# Supplementary Note: Mutations in an Antibody Fv Modelled against an HxlR-type Domain

A phenylalanine on a target helix, with charged residues around it, was the most distinctive feature of this site. The target was an HTH hxlR-type domain-containing protein from Pseudomonadota, a member of a family of DNA-binding transcriptional regulators. The binder was an antibody Fv.

Target sequence: MLLILLENCPRRRIHKILDHKWNSMILYLLSQNPLRTGELQRCMPGISKKMLIQSLKELESYGLINRKVYEVIPPHVSYSLTDIGKKVVEPLFMLYEWADQNEEILDTIEKNMQKTK

Starting Fv, heavy then light variable domain: VH: DVQLQESGPSLVKPSQTLSLTCSVTGDSVTNYFRSWIRKFPGNRLEYMGYVYSSRYTFYNPSLKSRISITRDTSKNQYYLDLNSVTTEDTATYYCANRLGTYWGQGTLVTVSA VL: DIVLTQSPATLSVTPGNSVSLSCRASQSVYELLHWYQQKSHESPRLLIKFADELESGIPSRFSGSGSGTDFTLSINSVETEDFGMYFCQQNKSKLLTFGGGTKLEIK

This is the structural model for those sequences.
């Protein structure tokens, strides 16, 4: 008999952090380079600036990303992964690699999703 | 203040392994994706691949059976090994970050008998 | 593979005149298209990132435009230091690809 997962178990805790719509994609993008808000938005067609800023504030509050202000004219802000963020993103590489290799499965799922509309 | 510097042989014989080192200063080699890019005679650029960790690498499919990209965190270096080279592998080899904000100076490797 | 086609292959210009360089992608790369300059015996230098964002330290006479499949690098009032090779590059896909380059030379 499987143990019923309590709210504080590791599986529920990681879901809470990564299941937010844009959080995992932001972490993935920042694993490649430090990026400005506008650059992140360009990499994620469909995200509003409001939602992006909300996700960035949340990830910063979790200690997963750093916000850095560059003292240039005009000043600009860049985001990067923290050491914790670098560790949290590694499982996402496995998930994204699977997705890349399984487009036919994803097509089937999307077709089924359209049937329920 | 981030600098990348390639080192290795300038001449390699056909069928041998080309081995290059990228030394990273001003940044940790564990940060981001660490890439190799080469430029052939005639100005054609080719992305060779990257390393992020021992478990997470990417190689250009055209090179997949011959290429290995690894890193050494204690030396703050990462490496290119290209097996079974031919004269078609003669190129200038660059280490670079993935967005291309930092490039090494490049090192010309000639493959010749 | 995403093929980037640059035109023209060679562009001759008198300093002080303005030029535009073209890059066309075989499929949409959204705005994930970047421009590099490479002078003789030098490494590539990033000029424009994300189609239109000027890299820090690059003169304002350089600008970029476009999205999807058609992109343009513009140089307003070309200076003698601008002669060399120009490459576009996409990072929409896991495999980065480069255009064949445009050589900018003195007329």
């Amino acid at each position: 008999m499987l143990l019923i997962l309590l709210e504080n178990c590791p599986r529920r805790r990681i879901h809470k952090i990564l299941d937010h719509k844009w959080n995992s994609m932001i972490l993935y993008l920042l694993s490649q380079n430090p990026l400005r808000t506008g650059e992140l938005q360009r990499c994620m067609p469909g995200i509003s600036k409001k939602m992006l800023i909300q996700s960035l504030k949340e990830l910063e509050s979790y200690g997963l990303i750093n916000r850095k202000v560059y003292e240039v004219i005009p000043p600009h802000v860049s985001y990067s992964l923290t050491d914790i963020g670098k560790k949290v993103v590694e499982p996402l590489f496995m998930l994204y690699e699977w997705a890349d290799q399984n487009e036919e499965i994803l097509d089937t799922i999307e077709k089924n999703m359209q049937k329920t509309k | 203040d981030v600098q990348l510097q390639e080192s290795g042989p300038s001449l390699v014989k056909p069928s041998q392994t080309l081995s290059l080192t990228c030394s990273v200063t001003g940044d940790s080699v564990t940060n981001y994706f660490r890439s190799w890019i080469r430029k052939f005679p005639g100005n054609r650029l080719e992305y060779m691949g990257y390393v992020y960790s021992s478990r997470y690498t990417f190689y250009n499919p055209s090179l997949k059976s011959r290429i290995s990209i690894t890193r050494d965190t204690s030396k703050n270096q990462y490496y290119l090994d290209l097996n079974s080279v031919t004269t078609e592998d003669t190129a200038t080899y660059y280490c670079a970050n993935r967005l291309g904000t930092y490039w090494g100076q490049g090192t010309l490797v000639t493959v010749s008998a | 593979d995403i093929v980037l086609t640059q035109s023209p292959a060679t562009l001759s210009v008198t300093p002080g005149n303005s030029v535009s360089l073209s890059c066309r992608a075989s499929q949409s790369v959204y705005e994930l298209l970047h421009w590099y300059q490479q002078k003789s015996h030098e490494s590539p230098r990033l000029l424009i990132k994300f189609a239109d964002e000027l890299e820090s330290g690059i003169p304002s006479r350089f600008s970029g435009s476009g999205s999807g499949t058609d992109f343009t690098l513009s140089i307003n009032s070309v200076e003698t230091e601008d002669f060399g090779m120009y490459f576009c590059q996409q990072n929409k896909s896991k495999l980065l690809t480069f255009g064949g380059g445009t050589k900018l030379e003195i007329k």

Structures and outcomes alike were computed, not measured: each effect on binding was judged from how a structure prediction model scored the interface. Prefixes H: and L: mark the binder's heavy and light chains; target residues carry no prefix. Numbering is sequential along each chain, not an antibody scheme.

The phenylalanine was F93. Near it lay K86 and E90, while a loop held N33, P34 and R36, and another helix offered E39, R42 and C43. In the starting model, the heavy chain covered F93 and the N33–P34 loop, and the light chain faced R36, E39 and R42. Each mutant below was built on the incumbent, the best design at that point.

## 1. H:R98D and H:L99V

This mutant changed two neighbours in CDR-H3, H:R98D and H:L99V. With both mutations, the overall complex was predicted to be much more loosely bound, and the starting design remained the incumbent. H:R98 had hydrogen-bonded to Q32, while H:L99 had rested against N33 and hydrogen-bonded to it through its own backbone. No dependable pose emerged for the mutant, so its contacts could not be read. Aspartate reversed the charge at 98 and valine shortened the side chain at 99; either may have mattered.

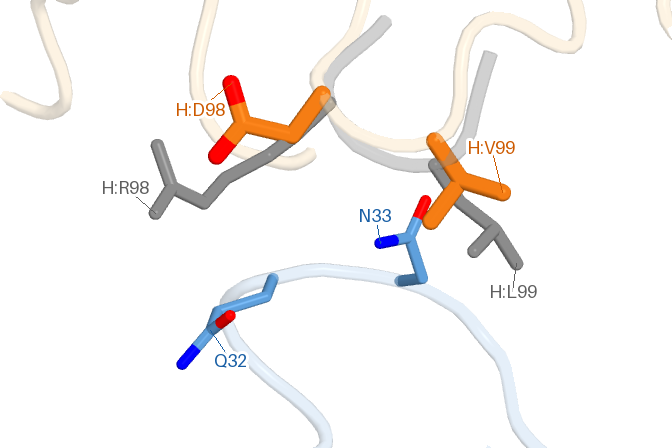
Mutations H:R98D and H:L99V beside target residues Q32 and N33, with old side chains in gray, new ones in orange and the target in blue. Throughout, dashed lines are the polar contacts of just the one model drawn; the discussion ignores those that don't recur across predictions.

## 2. H:Y56A and H:R98G

Here CDR-H2 received H:Y56A and CDR-H3 received H:R98G. Swapped into the incumbent, the pair was predicted to boost binding to the target, and the mutant became the new incumbent. H:Y56 had lain against E90 and F93 and hydrogen-bonded to the backbone of E90; H:A56 kept only the contact with F93. H:G98 lost the arginine's hydrogen bond to Q32 and merely skirted Q32 and N33. The contacts lost do not explain the gain. Relief from side-chain bulk is a tentative inference, and the two mutations were not separated.

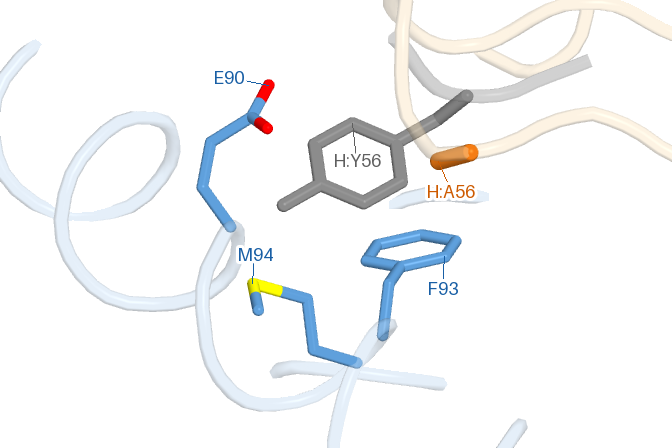
Mutation H:Y56A beside target residues E90, F93 and M94.

## 3. H:S53I and L:D52P

The next mutant combined H:S53I in CDR-H2 with L:D52P in CDR-L2. Applied to this binder, the two were predicted to yield a far looser binder of the target, so the incumbent stayed. H:S53 had hydrogen-bonded to E90, and L:D52 had formed a salt bridge with R42. The replacements had no reliably placed contacts. Isoleucine's side chain cannot hydrogen-bond and proline's carries no charge, so loss of both polar links is a reasonable inference, with the blame unassigned.

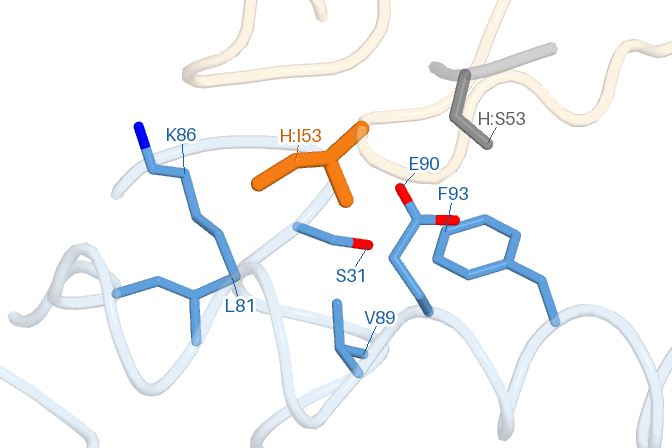
Mutation H:S53I laid onto the earlier design's pose, near target residues K86, E90 and F93.

## 4. H:F33P and L:E31W

This mutant carried H:F33P in CDR-H1 and L:E31W in CDR-L1. Engagement of the target was predicted to wane sharply, and the incumbent was kept. H:F33 had sat against S31, Q32 and F93, with a backbone-to-backbone hydrogen bond to S31. L:E31 had lain against R42 and paired with its positive charge. The mutant gave no trustworthy pose. Proline lacks an aromatic ring and tryptophan lacks glutamate's negative charge, so both sites probably lost suitable chemistry.

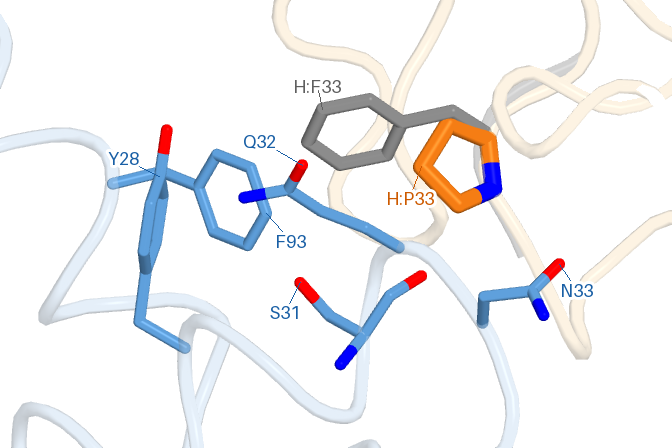
Mutation H:F33P laid onto the earlier design's pose, near target residues S31, Q32 and F93.

## 5. H:F33M and L:E53D

H:F33M in CDR-H1 was paired with L:E53D in CDR-L2. Together they were predicted to weaken binding to the target, and the incumbent stood. H:M33 touched only Q32, losing S31, F93 and the backbone hydrogen bond. L:E53 had bridged R36 and R42 and lain against E39 despite their like charges; L:D53 kept the bridge to R36 and the unfavourable proximity to E39, but lost the bridge to R42. Nearby, H:S53 also lost its hydrogen bond to E90. Methionine's lack of an aromatic ring to set against F93 was one likely cause.

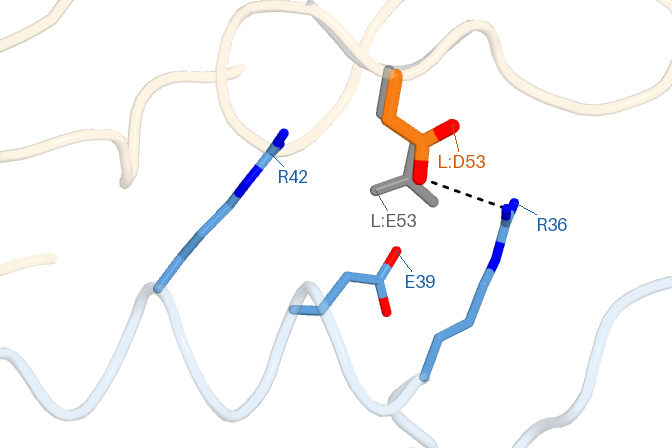
Mutation L:E53D beside target residues R36, E39 and R42.

## 6. H:F33Y and L:E53S

The same two positions were changed again, to H:F33Y and L:E53S. In this match-up the incumbent was predicted to be much the better binder of the target, and it was retained. Tyrosine kept the aromatic ring and added a hydroxyl group, whereas serine removed the negative charge that had faced R36 and R42. Neither new side chain could be placed with confidence. The contacts therefore do not show which change did the harm, or how.

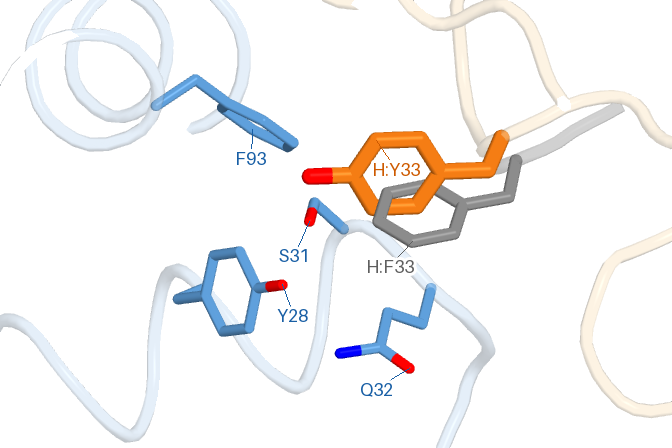
Mutation H:F33Y laid onto the earlier design's pose, near target residues Y28, S31, Q32 and F93.

## 7. H:F33W and L:N91R

This mutant joined H:F33W in CDR-H1 to L:N91R in CDR-L3. With these mutations, the overall complex was predicted to be more tightly bound, and the mutant became the new incumbent. H:W33 kept the backbone hydrogen bond to S31 and the contacts with S31 and Q32, and added a side-chain hydrogen bond to S31. It gave up F93, which H:Y50 now covered. H:Y52 gained a hydrogen bond to the backbone of K86. L:N91 had made no lasting contact; L:R91 hydrogen-bonded to Q32. Tryptophan's larger aromatic surface and arginine's longer polar side chain plausibly helped, though their shares are unknown.

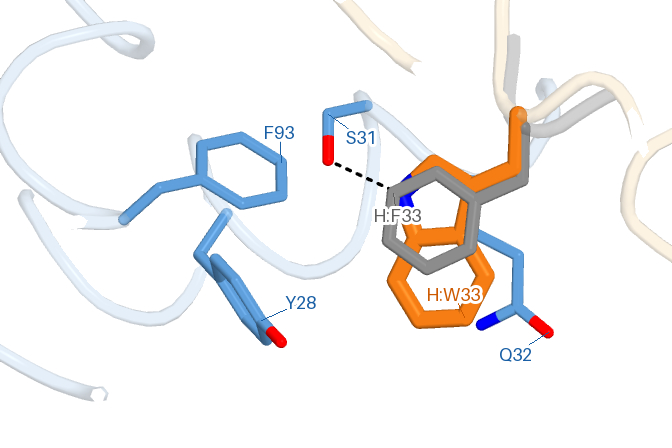
Mutation H:F33W beside target residues Y28, S31, Q32 and F93.

## 8. H:R55L and L:F50Y

The mutations were H:R55L in CDR-H2 and L:F50Y in CDR-L2. Swapped into the incumbent, they were predicted to impair binding to the target, and neither was carried forward. H:R55 had only grazed E90, and H:L55 held no lasting contact. L:F50 had covered L35, E39, R42 and C43. L:Y50 kept E39, R42 and its own backbone's hydrogen bond to R42, but lost L35 and C43. Tyrosine's added polarity may have suited that less polar pair poorly. A new hydrogen bond from H:N97 to N33 did not offset the decline.

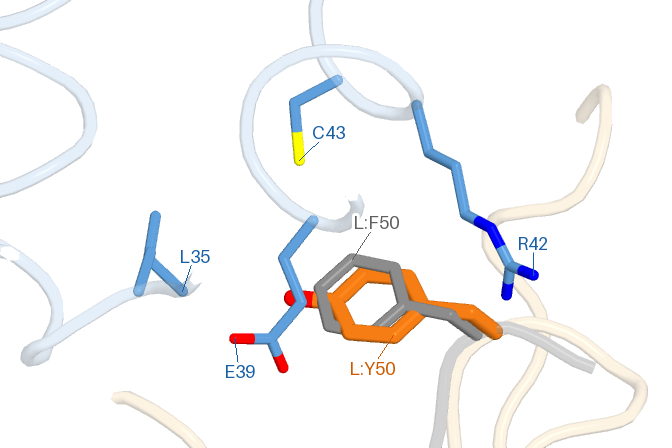
Mutation L:F50Y beside target residues L35, E39, R42 and C43.

## 9. H:W33Y and L:K49N

This mutant changed CDR-H1 by H:W33Y and the light-chain framework by L:K49N. Applied to this binder, the pair was predicted to yield a far looser binder of the target, leaving the incumbent in place. H:Y33 touched S31, Q32 and F93, and kept the backbone hydrogen bond to S31, but lost tryptophan's side-chain bond there. L:K49 had formed a salt bridge with E39; L:N49 hardly reached it. The contact of H:Y50 with F93 and the bond of L:R91 to Q32 also disappeared. Asparagine has no positive charge to pair with E39, a probable part of the loss.

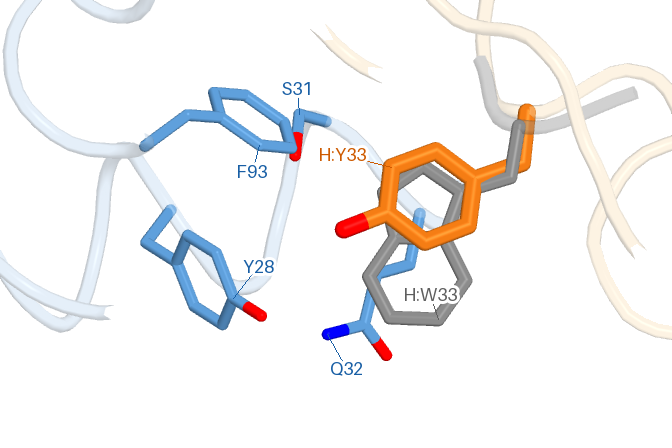
Mutation H:W33Y beside target residues Y28, S31, Q32 and F93.

## 10. H:Y32G and H:N97Y

H:Y32G in CDR-H1 was combined with H:N97Y in CDR-H3. Engagement of the target was predicted to intensify, and the mutant became the new incumbent. H:Y32 had covered Q32, N33 and P34, while H:G32 made only marginal contact. H:Y97 now lay against N33 and P34, where H:N97 had scarcely met N33. H:T30 gained a hydrogen bond to K86, and H:W33 regained F93 and added a backbone-to-backbone hydrogen bond to Q32. Contact with the loop was thus handed from one residue to another, which may be why removing the tyrosine was tolerated.

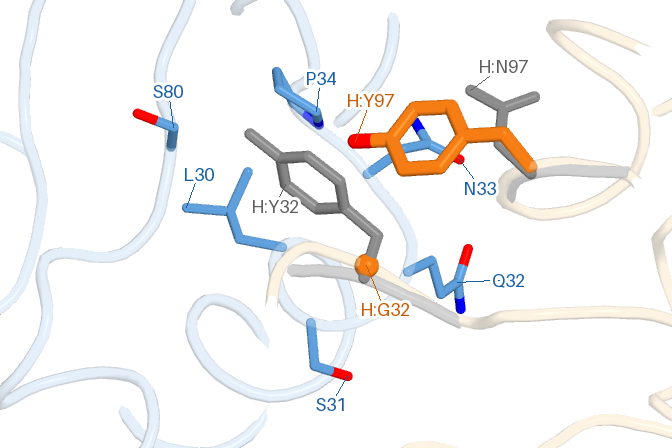
Mutations H:Y32G and H:N97Y beside target residues Q32, N33 and P34.

## 11. L:E53Q and L:L96F

The light chain received L:E53Q in CDR-L2 and L:L96F in CDR-L3. The pair was predicted to leave binding to the target essentially unchanged, and the incumbent was retained. L:E53 had formed a salt bridge with R36 but sat near the like charge of E39. L:Q53 lost the bridge and instead hydrogen-bonded to E39. L:F96 came only marginally close to Q32. Neutral glutamine gave up an attraction and a repulsion together, so the two effects may have roughly cancelled.

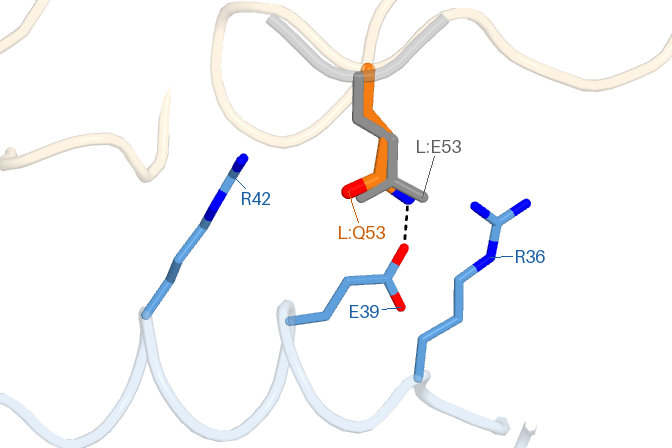
Mutation L:E53Q beside target residues R36, E39 and R42.

## 12. H:Y97N and H:T101S

Both mutations fell in CDR-H3: H:Y97N, which restored the starting residue, and H:T101S. The incumbent was predicted to be matched as a binder of the target, and it stayed in place. H:Y97 had lain against N33 and P34; H:N97 instead hydrogen-bonded to N33. H:T101 had only brushed N33, and H:S101 lost even that. Asparagine's polar side chain apparently replaced the ring's contact with a hydrogen bond, so tyrosine did not look essential at 97.

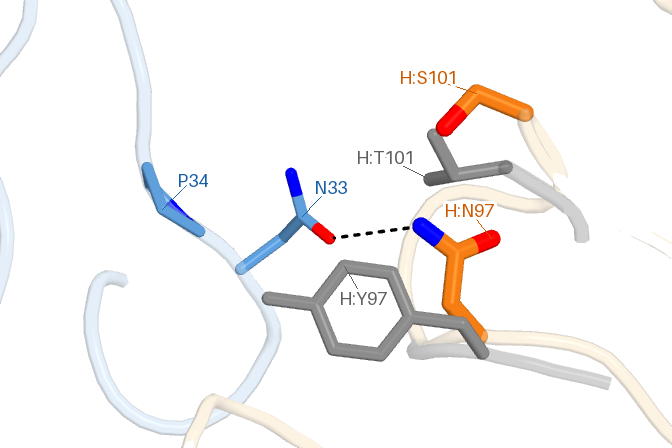
Mutations H:Y97N and H:T101S beside target residues N33 and P34.

## 13. H:Y50L and H:Y52H

Two CDR-H2 tyrosines were replaced, by H:Y50L and H:Y52H. With both mutations, the overall complex was predicted to be much more loosely bound, and the incumbent was kept. H:Y50 had lain against F93, but H:L50 held no lasting contact. H:Y52 had covered S31, V89 and F93 and hydrogen-bonded to the backbone of K86; H:H52 kept only F93. H:L99 gained contact with N33, without visible compensation. Losing two tyrosine side chains around F93 was the likely problem, though their shares remain unresolved.

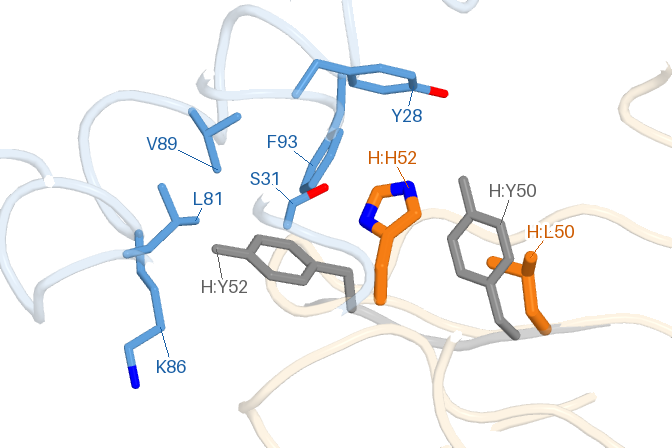
Mutations H:Y50L and H:Y52H beside target residues S31, K86, V89 and F93.

## 14. H:W33F and H:A56Y

This mutant restored two starting residues, through H:W33F in CDR-H1 and H:A56Y in CDR-H2. Swapped into the incumbent, they were predicted to impair binding severely, and neither was kept. H:F33 still met S31, Q32 and F93, but lost Y28 and the hydrogen bonds to S31. H:Y56 regained E90, including a hydrogen bond to its backbone, yet H:Y50 lost F93 and H:S53 lost its bond to E90. Phenylalanine is smaller than tryptophan and has no polar side-chain group, which fits the losses at 33.

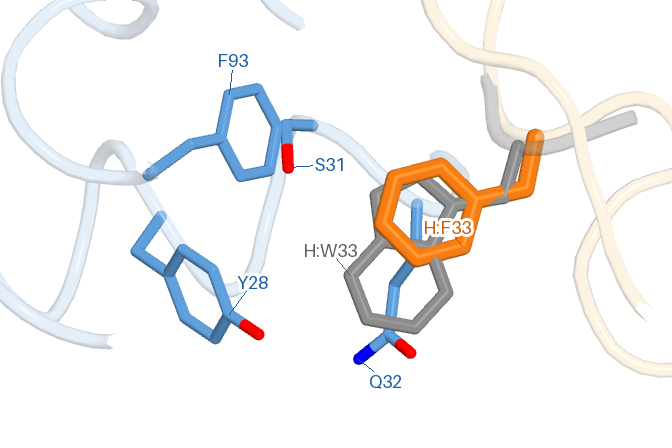
Mutation H:W33F beside target residues Y28, S31, Q32 and F93.

## 15. H:G98R and L:D52Y

H:G98R restored the starting arginine in CDR-H3, alongside L:D52Y in CDR-L2. Applied to this binder, they were predicted to yield a far looser binder of the target, and the incumbent stood. H:R98 lay against N33 and P34, which H:G98 had hardly met. L:Y52 touched R42 and hydrogen-bonded to it, but the salt bridge was gone. H:T30 lost K86, and H:W33 lost Y28 and its backbone hydrogen bond to Q32. Neutral tyrosine could not replace aspartate's charge pairing with R42, a likely contributor.

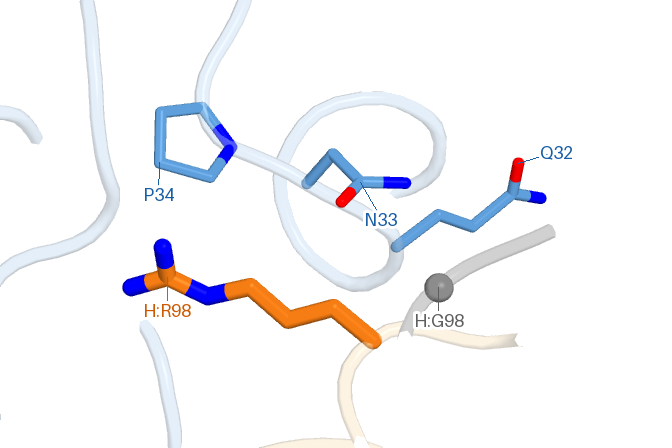
Mutation H:G98R beside target residues Q32, N33 and P34.

## Final design

The best design overall was the mutant from section 10, carrying H:Y32G, H:F33W, H:Y56A, H:N97Y, H:R98G and L:N91R. It was predicted to bind far better than the start, with moderate confidence in its interface.

Final Fv, heavy then light variable domain: VH: DVQLQESGPSLVKPSQTLSLTCSVTGDSVTNGWRSWIRKFPGNRLEYMGYVYSSRATFYNPSLKSRISITRDTSKNQYYLDLNSVTTEDTATYYCAYGLGTYWGQGTLVTVSA VL: DIVLTQSPATLSVTPGNSVSLSCRASQSVYELLHWYQQKSHESPRLLIKFADELESGIPSRFSGSGSGTDFTLSINSVETEDFGMYFCQQRKSKLLTFGGGTKLEIK

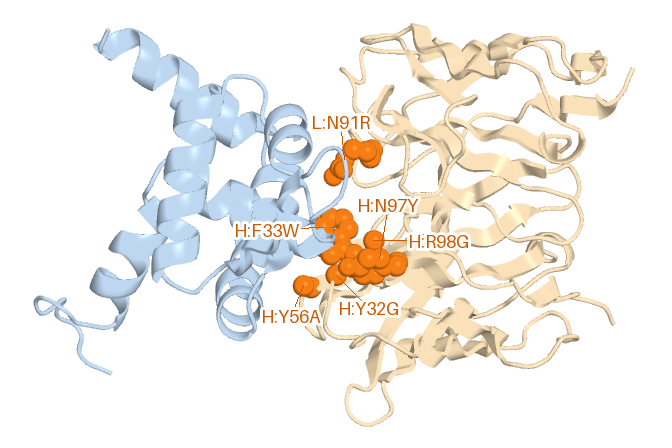
The whole final complex, with the target in pale blue, the binder in pale orange and side chains that differ from the start as orange spheres.

## What this target wants from a binder

The predictions favored a large aromatic residue at H:33, facing S31, Q32 and F93. Tryptophan fared best; proline, methionine, tyrosine and a return to phenylalanine all accompanied losses, though always with a second mutation. Tyrosines at H:50 and H:52 appeared worth keeping around F93, as did a small polar residue at H:53 near E90. Small residues were favored at H:56 and H:98, with the doubt that neither was tested alone.

Against the N33–P34 loop, H:97 accepted tyrosine or asparagine. On the light chain, the predictions favored acidic residues at L:31 and L:52 facing R42, a basic residue at L:49 facing E39, and phenylalanine at L:50. L:53 tolerated glutamine in place of glutamate, while arginine at L:91 offered a polar reach to Q32.

The combinations to avoid were those that removed charge opposite R42 or E39, stripped aromatic side chains from around F93, or restored bulk at H:56 or H:98. Because mutations came in pairs, these remain modelled preferences, not isolated effects.